# Reading an Antibody Interface on a Tetrapyrrole Methylase Domain

## The target and its site

The target is a tetrapyrrole methylase domain-containing protein from unclassified Methanosarcina, and the sequence used here may be only one domain of it. The binder is the variable part of an antibody, one heavy and one light chain. Structures and outcomes alike are computed: every change in binding described below is a forecast, not a laboratory measurement.

Target sequence: MVIFMGVKMLRRNTEELMKHGKDPKTPVAVIEKGTRPDQRVTVGTIADIADLAEERKVKAPAITVVGDVVRLHDILGEQLTGVEF

Starting binder, heavy chain then light chain: VH: QVQLVQSGAEVKKPGSSVKVSCKASGGTIDFLIIGWVRQAPGQGLEWVGSVIPYYGKTNYARKFQGRVTITADKSSNIAYMELTSLRFEDTAVYYCARSPIGIYLSLNIPYLVGFFVWGQGTTVTVSS VL: QSALTQPPSASGSPGQSVTISCTGTYNLSGRYNYVSWYQQHAGKVPKLMIFEDDYRASGVPDRFSGSKSGNTASLTVSGLQAEDEADYYCSSYDVSTKKLVFGGGTKLTVL

Modelled complex:
Amino acid sequence: MVIFMGVKMLRRNTEELMKHGKDPKTPVAVIEKGTRPDQRVTVGTIADIADLAEERKVKAPAITVVGDVVRLHDILGEQLTGVEF
Amino acid sequence: QVQLVQSGAEVKKPGSSVKVSCKASGGTIDFLIIGWVRQAPGQGLEWVGSVIPYYGKTNYARKFQGRVTITADKSSNIAYMELTSLRFEDTAVYYCARSPIGIYLSLNIPYLVGFFVWGQGTTVTVSS
Amino acid sequence: QSALTQPPSASGSPGQSVTISCTGTYNLSGRYNYVSWYQQHAGKVPKLMIFEDDYRASGVPDRFSGSKSGNTASLTVSGLQAEDEADYYCSSYDVSTKKLVFGGGTKLTVL
Repeated sequence: MVIFMGVKMLRRNTEELMKHGKDPKTPVAVIEKGTRPDQRVTVGTIADIADLAEERKVKAPAITVVGDVVRLHDILGEQLTGVEF
Repeated sequence: QVQLVQSGAEVKKPGSSVKVSCKASGGTIDFLIIGWVRQAPGQGLEWVGSVIPYYGKTNYARKFQGRVTITADKSSNIAYMELTSLRFEDTAVYYCARSPIGIYLSLNIPYLVGFFVWGQGTTVTVSS
Repeated sequence: QSALTQPPSASGSPGQSVTISCTGTYNLSGRYNYVSWYQQHAGKVPKLMIFEDDYRASGVPDRFSGSKSGNTASLTVSGLQAEDEADYYCSSYDVSTKKLVFGGGTKLTVL
């Protein structure tokens, strides 16, 4: 499990992970952190998350979580409790 | 960026079935919503249903419930829509399209963000 | 028989602004029923213009804007150009049913 702060380096960080052998299909979530009541969450893989974040206009501040998407609940607390895909 | 290429046009008789394929390239479809939208001649857009390939989770428009099956083969990166018991009014262009998955944090519910990428469409003609 | 109602047509002259409405029979208000807008030129595949009420998709000119108030979402096209002549569809995703719905479409004519 790997955690990045911000979105500015998202593409570079995910490219580096793949260059160093991380599976391109590894699940990734980007969580936009702000003062809004609703924080947006974008889900994808190492290979496509940078494109999806750009497409969806994801803005800083944000946290990127690489690894087991089931563990999003543990990282984000009650806000993601009970999410059923 | 994922691109979507659909199978070719089909001519079918009433009562038969059709299965349209949607092959993705330039990325995996695992953690996306793959949707199917149809458009009859001179008519508007109509959502048929969707799948999230990673979970195999499907949702269908009520109108098609019982006649449509949407699947995805993650290993080949292909999604499918099968429509059975075809009627003349099923004559349409059938599009596949893909959306990122969003999550409403306060509801803990996933949602369809929007269809950012569309296949070229597959014309299905139902005639006797 | 869409749950989203659009006028069947709209028109304007080059340089004018046109607003296309999208009114729900269910509650569009609040942050949980996002509206998207699609453009479709004759014989072409649809193109996403606006998502999540007011975000412009990449490559969409800033003369296209989306808004939502109460049960009505709106697409505004300012500085109308000939290439804006197309069909426009609103769409909303119902998080409770996990079903998408499209409006009936609006044919925009540039006079």

Residues are numbered sequentially along each chain as shown, not by an antibody numbering scheme.

The site mixes two characters. Target V41, V43, L52, L76, L80, V83 and F85 offer greasy surface, and F85 is the last residue of the chain. Around them lie charges of both signs: R36, R40, R56 and K57 are basic, while D38, E54, E55 and E84 are acidic. In the starting model, the heavy chain's long third loop runs along the strand holding V41 and V43, and its R98 forms a salt bridge, a pairing of opposite charges, with target E55. The light chain sits over the basic patch, where its E52 pairs with target R40 and R56.

Each step below swaps one or two binder residues in the incumbent, the best design so far. A variant predicted to bind better becomes the new incumbent; otherwise the old one stays.

## The heavy chain's third loop

The opening step is heavy-chain Y111K, late in the third loop. The interaction made by the Y111K variant is predicted to gain strength over the starting design, so it becomes the incumbent. Y111 hydrogen-bonds to target R56; K111 shows no lasting contact of its own in this model. Elsewhere, heavy-chain S50 and N59 gain contacts with target F85, while heavy-chain N108 loses a hydrogen bond to the backbone of L80. The contacts at position 111 don't explain the gain.

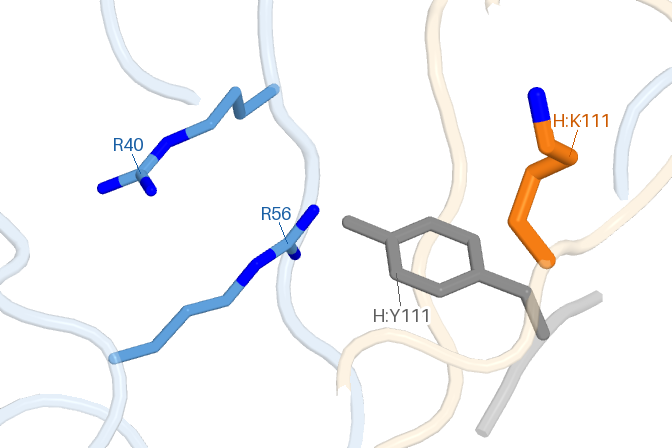
Heavy-chain Y111K near target R40 and R56, with the old side chain in gray, the new one in orange and the target's residues in blue. Each close-up shows one of several predicted models, with close polar atoms joined by dashes; the discussion ignores those that don't recur across predictions.

The next step joins two swaps in the same loop, heavy-chain P100Q + P110G. Predicted binding affinity following P100Q + P110G turns out higher, and the pair is carried forward. P100 makes only slight contact with target L52 and E55, whereas Q100 hydrogen-bonds to the backbone of L52 and to E55, and also rests against L52 and R56. At 110, contact with V83 gives way to a backbone-to-backbone hydrogen bond with E84. The added polar contacts may account for the gain, but the two swaps are never separated.

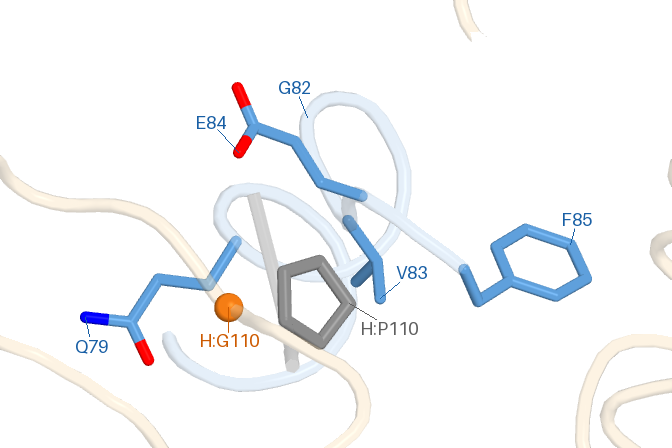
Heavy-chain P110G beside target Q79, G82, V83, E84 and F85.

## The light chain's edge and the strand

Attention moves to the light chain's second loop with light-chain S58L. In our computational screen, S58L is predicted to leave binding about unchanged, and the incumbent stays. S58 only grazes target E54 and K57; L58 lies against E54, E55 and K57. A greasy side chain probably gains little from such charged neighbors, even with more contact.

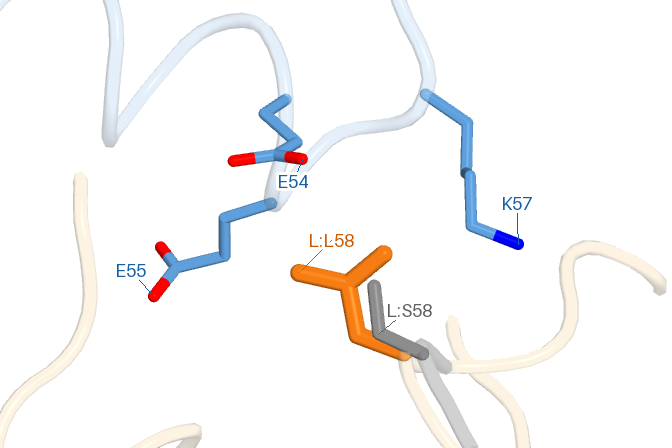
Light-chain S58L beside target E54, E55 and K57.

Back in the heavy chain's third loop, the step is heavy-chain I101V. The interaction made by the I101V variant is predicted to keep roughly the strength of the incumbent, which stays in place. I101 lightly touches target V41, V43 and V83, and V101 settles against L76 and V83. Around it, hydrogen bonds shift: heavy-chain Y54 loses one to H73, while Y55 gains one to the backbone of that residue. Both side chains are greasy and similar in size, which may be why little changes.

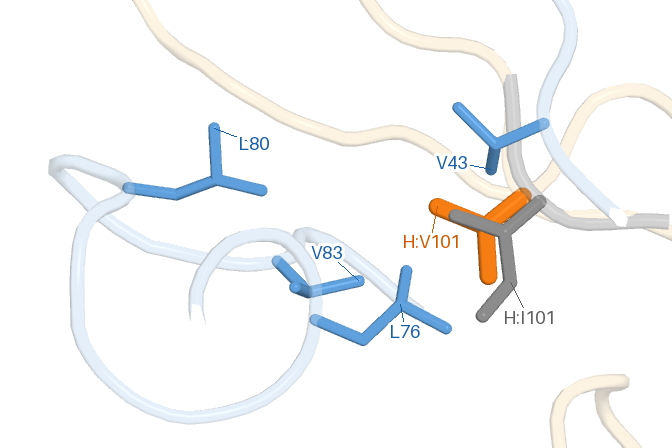
Heavy-chain I101V near target V43, L76, L80 and V83.

Light-chain Y55V tests the second loop over the basic patch. Predicted binding affinity following Y55V turns out about unchanged, so the incumbent stays. Y55 hydrogen-bonds to target R36 and lies against R36, R40 and K57; V55 keeps only the contact with K57. Heavy-chain Y54 also loses its contacts with H73. On contacts alone one would expect a cost, and the model offers no clear reason for its absence.

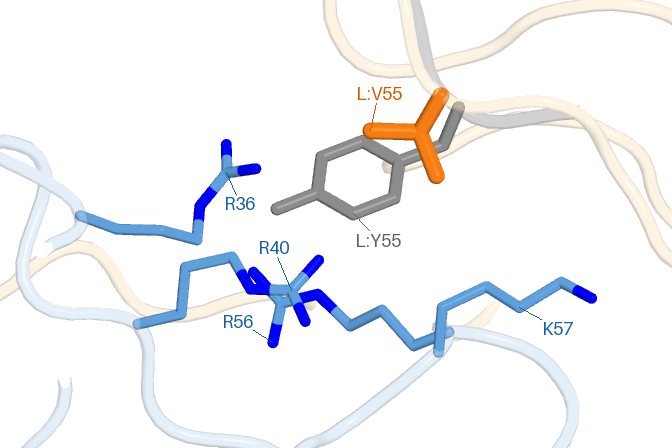
Light-chain Y55V near target R36, R40, R56 and K57.

Two positions in the heavy chain's third loop change together in heavy-chain I101L + I109T. In our computational screen, I101L + I109T is predicted to leave binding about unchanged, and the incumbent is kept. L101 still has only light contact, now with target V43 and V83. I109 rests on G82 and E84, while T109 hydrogen-bonds to the backbone of G82. At 109, a polar contact may make up for lost greasy contact, though the pair hides each swap's own effect.

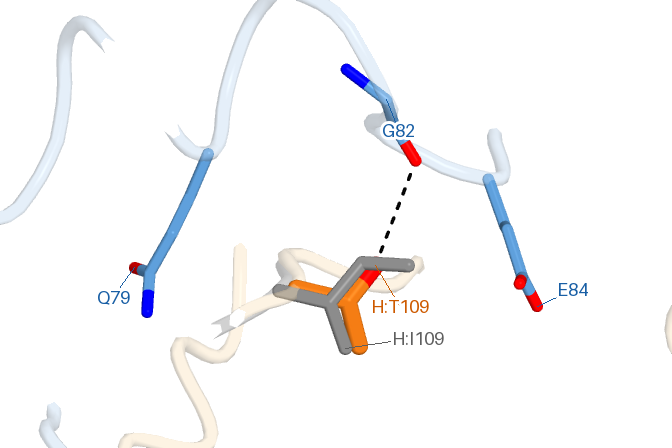
Heavy-chain I109T near target Q79, G82 and E84.

## Where both chains meet the target

One swap on each chain makes the next step: heavy-chain S50L, in the second loop, + light-chain F51W, in the framework beside the light chain's second loop. The interaction made by the S50L + F51W variant is predicted to lose strength against the incumbent, which remains. Both positions keep their partners: 50 still meets target F85, and 51 still lies against R56 and K57. The losses are elsewhere, including heavy-chain S106's hydrogen bond to the backbone of D38 and L112's backbone hydrogen bond with E84. Both new side chains are larger and may crowd their surroundings, but neither can be blamed alone.

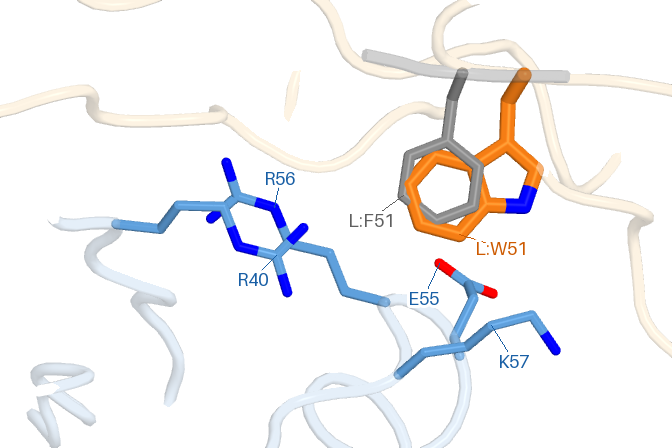
Light-chain F51W near target R40, E55, R56 and K57.

Another two-chain step is heavy-chain V51Y + light-chain S58D. Predicted binding affinity following V51Y + S58D turns out about unchanged, and the incumbent stays. Position 51 of the heavy chain only brushes target F85 before and after. At light-chain 58, slight contact with E54 and K57 becomes a salt bridge with K57. Nearby E54 is acidic like D58, so repulsion may offset some of the benefit.

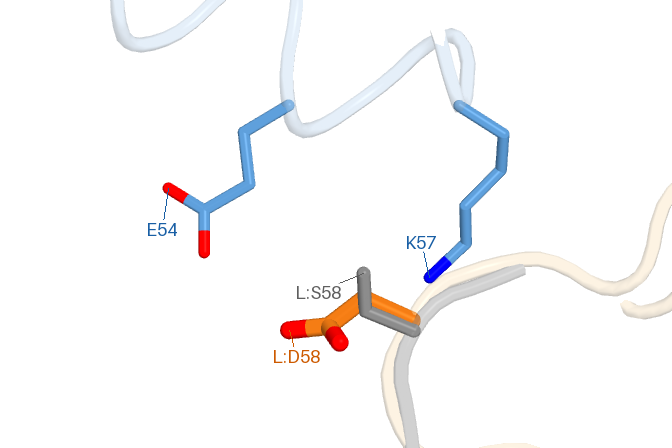
Light-chain S58D beside target E54 and K57.

In the light chain's third loop, the step is light-chain Y93W. In our computational screen, Y93W is predicted to leave binding about unchanged, so the incumbent is kept. Y93 and W93 both lie against target E84 and F85. One aromatic side chain probably stands in for the other here, although heavy-chain Y54 loses its hydrogen bond to H73.

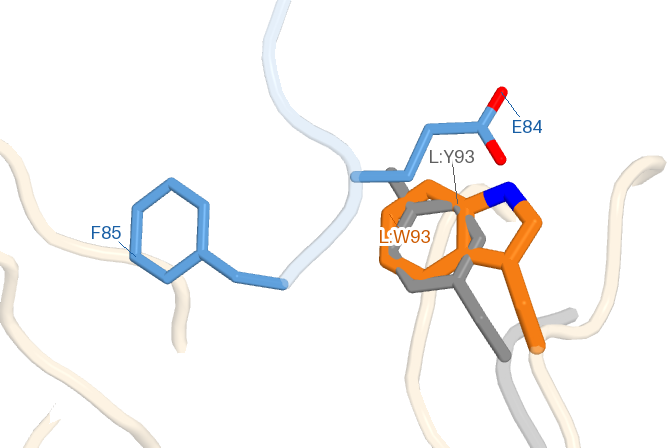
Light-chain Y93W beside target E84 and F85.

## The second loops and their neighbors

Heavy-chain Y55I alters the second loop. The interaction made by the Y55I variant is predicted to keep about the strength of the incumbent, which stays. Y55 hydrogen-bonds to the backbone of target L76 and rests on L80; I55 only skims L76. Heavy-chain Y54 picks up contact with L72 but loses its hydrogen bond to H73. The contacts listed suggest a loss, and they don't explain why none is predicted.

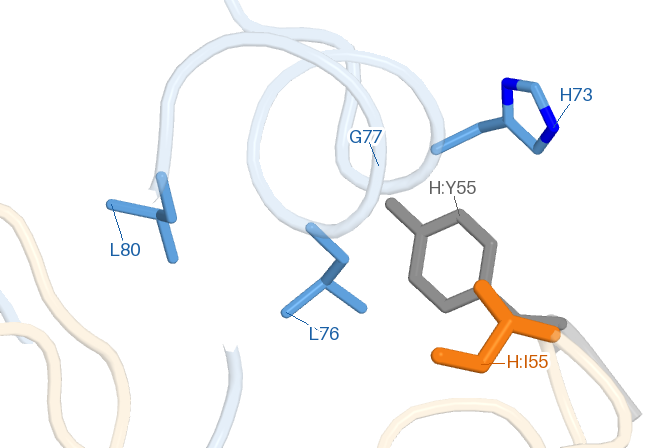
Heavy-chain Y55I near target H73, L76, G77 and L80.

The light chain's second loop returns with light-chain R56E, a reversal of charge. Predicted binding affinity following R56E turns out about unchanged, and the incumbent remains. Both R56 and E56 of the light chain make only passing contact with target K57. With so little contact, the change of charge probably has little to act on.

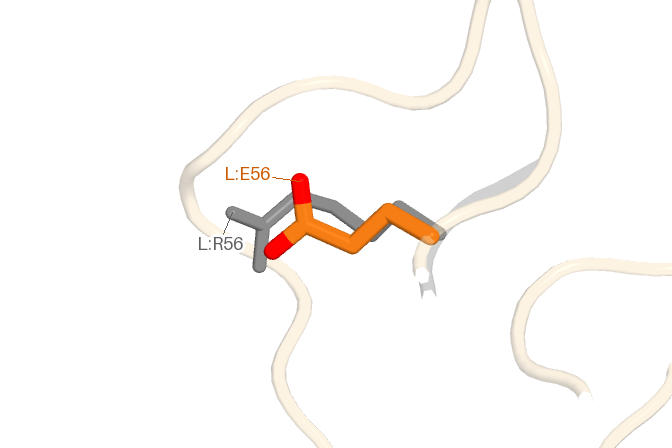
Light-chain R56E, with no target residue close enough to be drawn.

Next comes heavy-chain S106T + light-chain F51T. In our computational screen, S106T + F51T is predicted to weaken binding, so the incumbent stays. S106 hydrogen-bonds to the backbone of target P37 and D38 and touches Q39; T106 keeps only the bond to D38. F51 covers R56 and K57, while T51 has no lasting contact. The smaller, non-aromatic T51 may leave that patch uncovered, but the cost can't be divided between the two swaps.

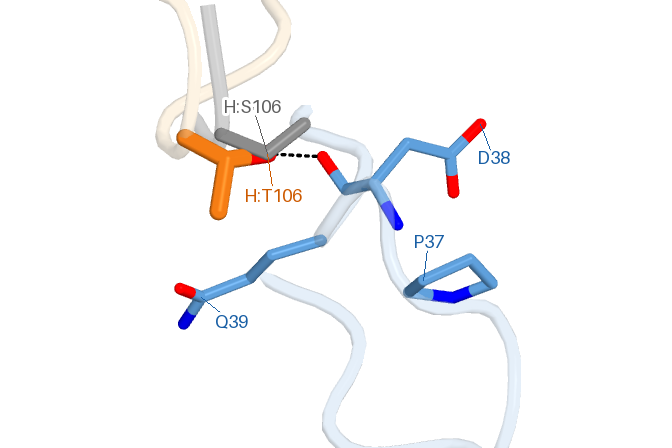
Heavy-chain S106T near target P37, D38 and Q39.

## The heart of the third loop and the first loop

Position 101 is visited again in heavy-chain I101F + light-chain E52P. The interaction made by the I101F + E52P variant is predicted to lose a great deal of strength against the incumbent, which is kept. I101 has light contacts with target V41, V43 and V83, and E52 holds its salt bridge with R40 and R56. The model can't place the variant reliably, so its new contacts can't be read. P52 has no charge to pair with those arginines, a likely part of the cost, but the bulkier F101 may matter too.

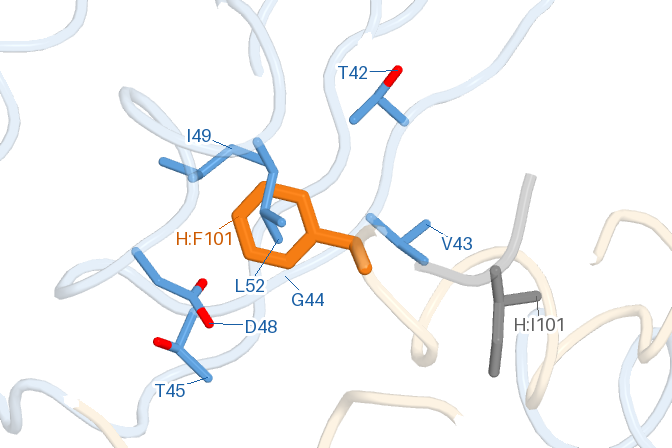
Heavy-chain I101F, laid onto the earlier design's pose, near target T42, V43, G44, T45, D48, I49 and L52.

The heavy chain's first loop is tested by heavy-chain F31Y. Predicted binding affinity following F31Y turns out about unchanged, and the incumbent stays. F31 and Y31 both lie against target T45 and L76, and heavy-chain N108 gains a hydrogen bond to the backbone of Q79. The two side chains are close in size and both aromatic, which fits the result.

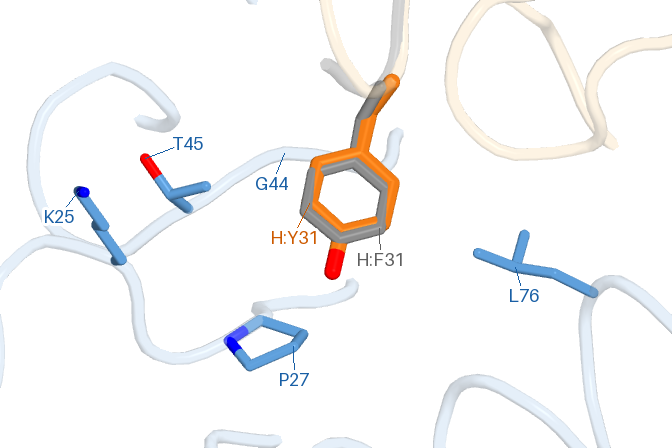
Heavy-chain F31Y near target K25, P27, G44, T45 and L76.

Heavy-chain G102L puts a side chain where the third loop has none. In our computational screen, G102L is predicted to weaken binding greatly, so the incumbent is kept. G102 barely meets target V41 and R56, while L102 presses against R40 and R56. Meanwhile heavy-chain Y104 loses its hydrogen bond to R56, and both heavy-chain S106 and light-chain Y34 lose theirs to D38. The added bulk probably pushes this tightly fitted region out of place.

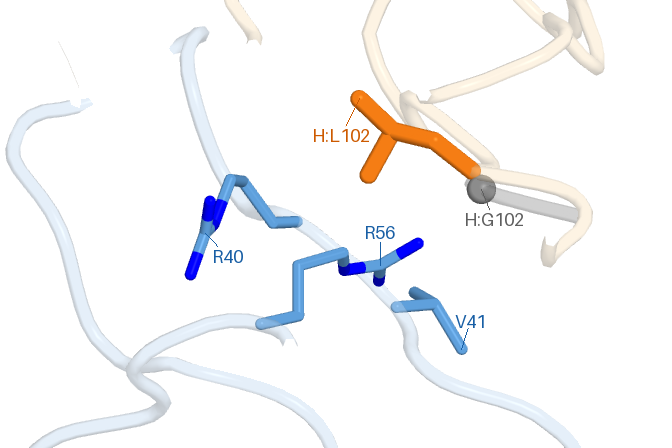
Heavy-chain G102L near target R40, V41 and R56.

The overall best is therefore the design carrying heavy-chain Y111K, P100Q and P110G, predicted to bind far better than the start. In its final model, K111 forms a salt bridge with target E84, a contact absent when that swap was first modelled.

Final binder, heavy chain then light chain: VH: QVQLVQSGAEVKKPGSSVKVSCKASGGTIDFLIIGWVRQAPGQGLEWVGSVIPYYGKTNYARKFQGRVTITADKSSNIAYMELTSLRFEDTAVYYCARSQIGIYLSLNIGKLVGFFVWGQGTTVTVSS VL: QSALTQPPSASGSPGQSVTISCTGTYNLSGRYNYVSWYQQHAGKVPKLMIFEDDYRASGVPDRFSGSKSGNTASLTVSGLQAEDEADYYCSSYDVSTKKLVFGGGTKLTVL

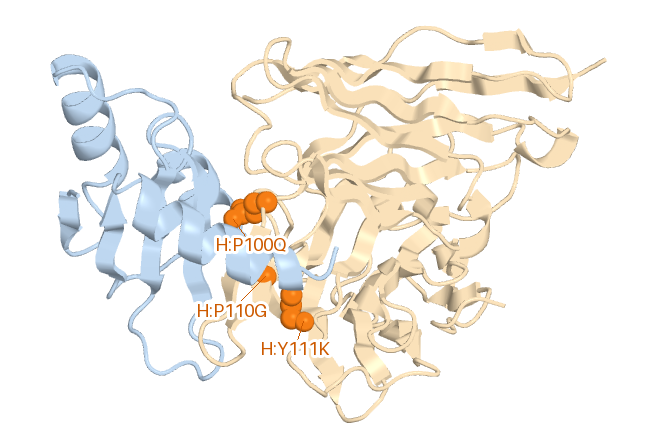
The whole final complex, with the target in pale blue, the binder in pale orange and the side chains that differ from the start as orange spheres.

## What this target wants from a binder

The predictions favor a heavy-chain third loop that follows the target's strand and meets its acidic residues with polar or basic groups. Lysine at 111 is supported on its own; glutamine at 100 and glycine at 110 are supported only as a pair. Glycine at 102 is the clearest position to protect, since a leucine there is costly by itself despite touching more of the target. At 101, valine is tolerated alone and leucine alongside I109T, whereas phenylalanine appears only in a pair that fares far worse.

Over target R56 and K57, the predictions favor keeping phenylalanine at light-chain 51, since tryptophan and threonine both appear in weaker variants, though each with a partner swap. Keeping the acidic E52 opposite R40 and R56 is sensible on charge grounds, with the same caution.

Other positions look forgiving. Heavy-chain 31 accepts either aromatic tried, as does light-chain 93, and the swaps at heavy-chain 55 and light-chain 55, 56 and 58 leave predicted binding about level. The broader lesson is that more contact does not guarantee better predicted binding: what a new side chain disturbs can matter as much as what it touches.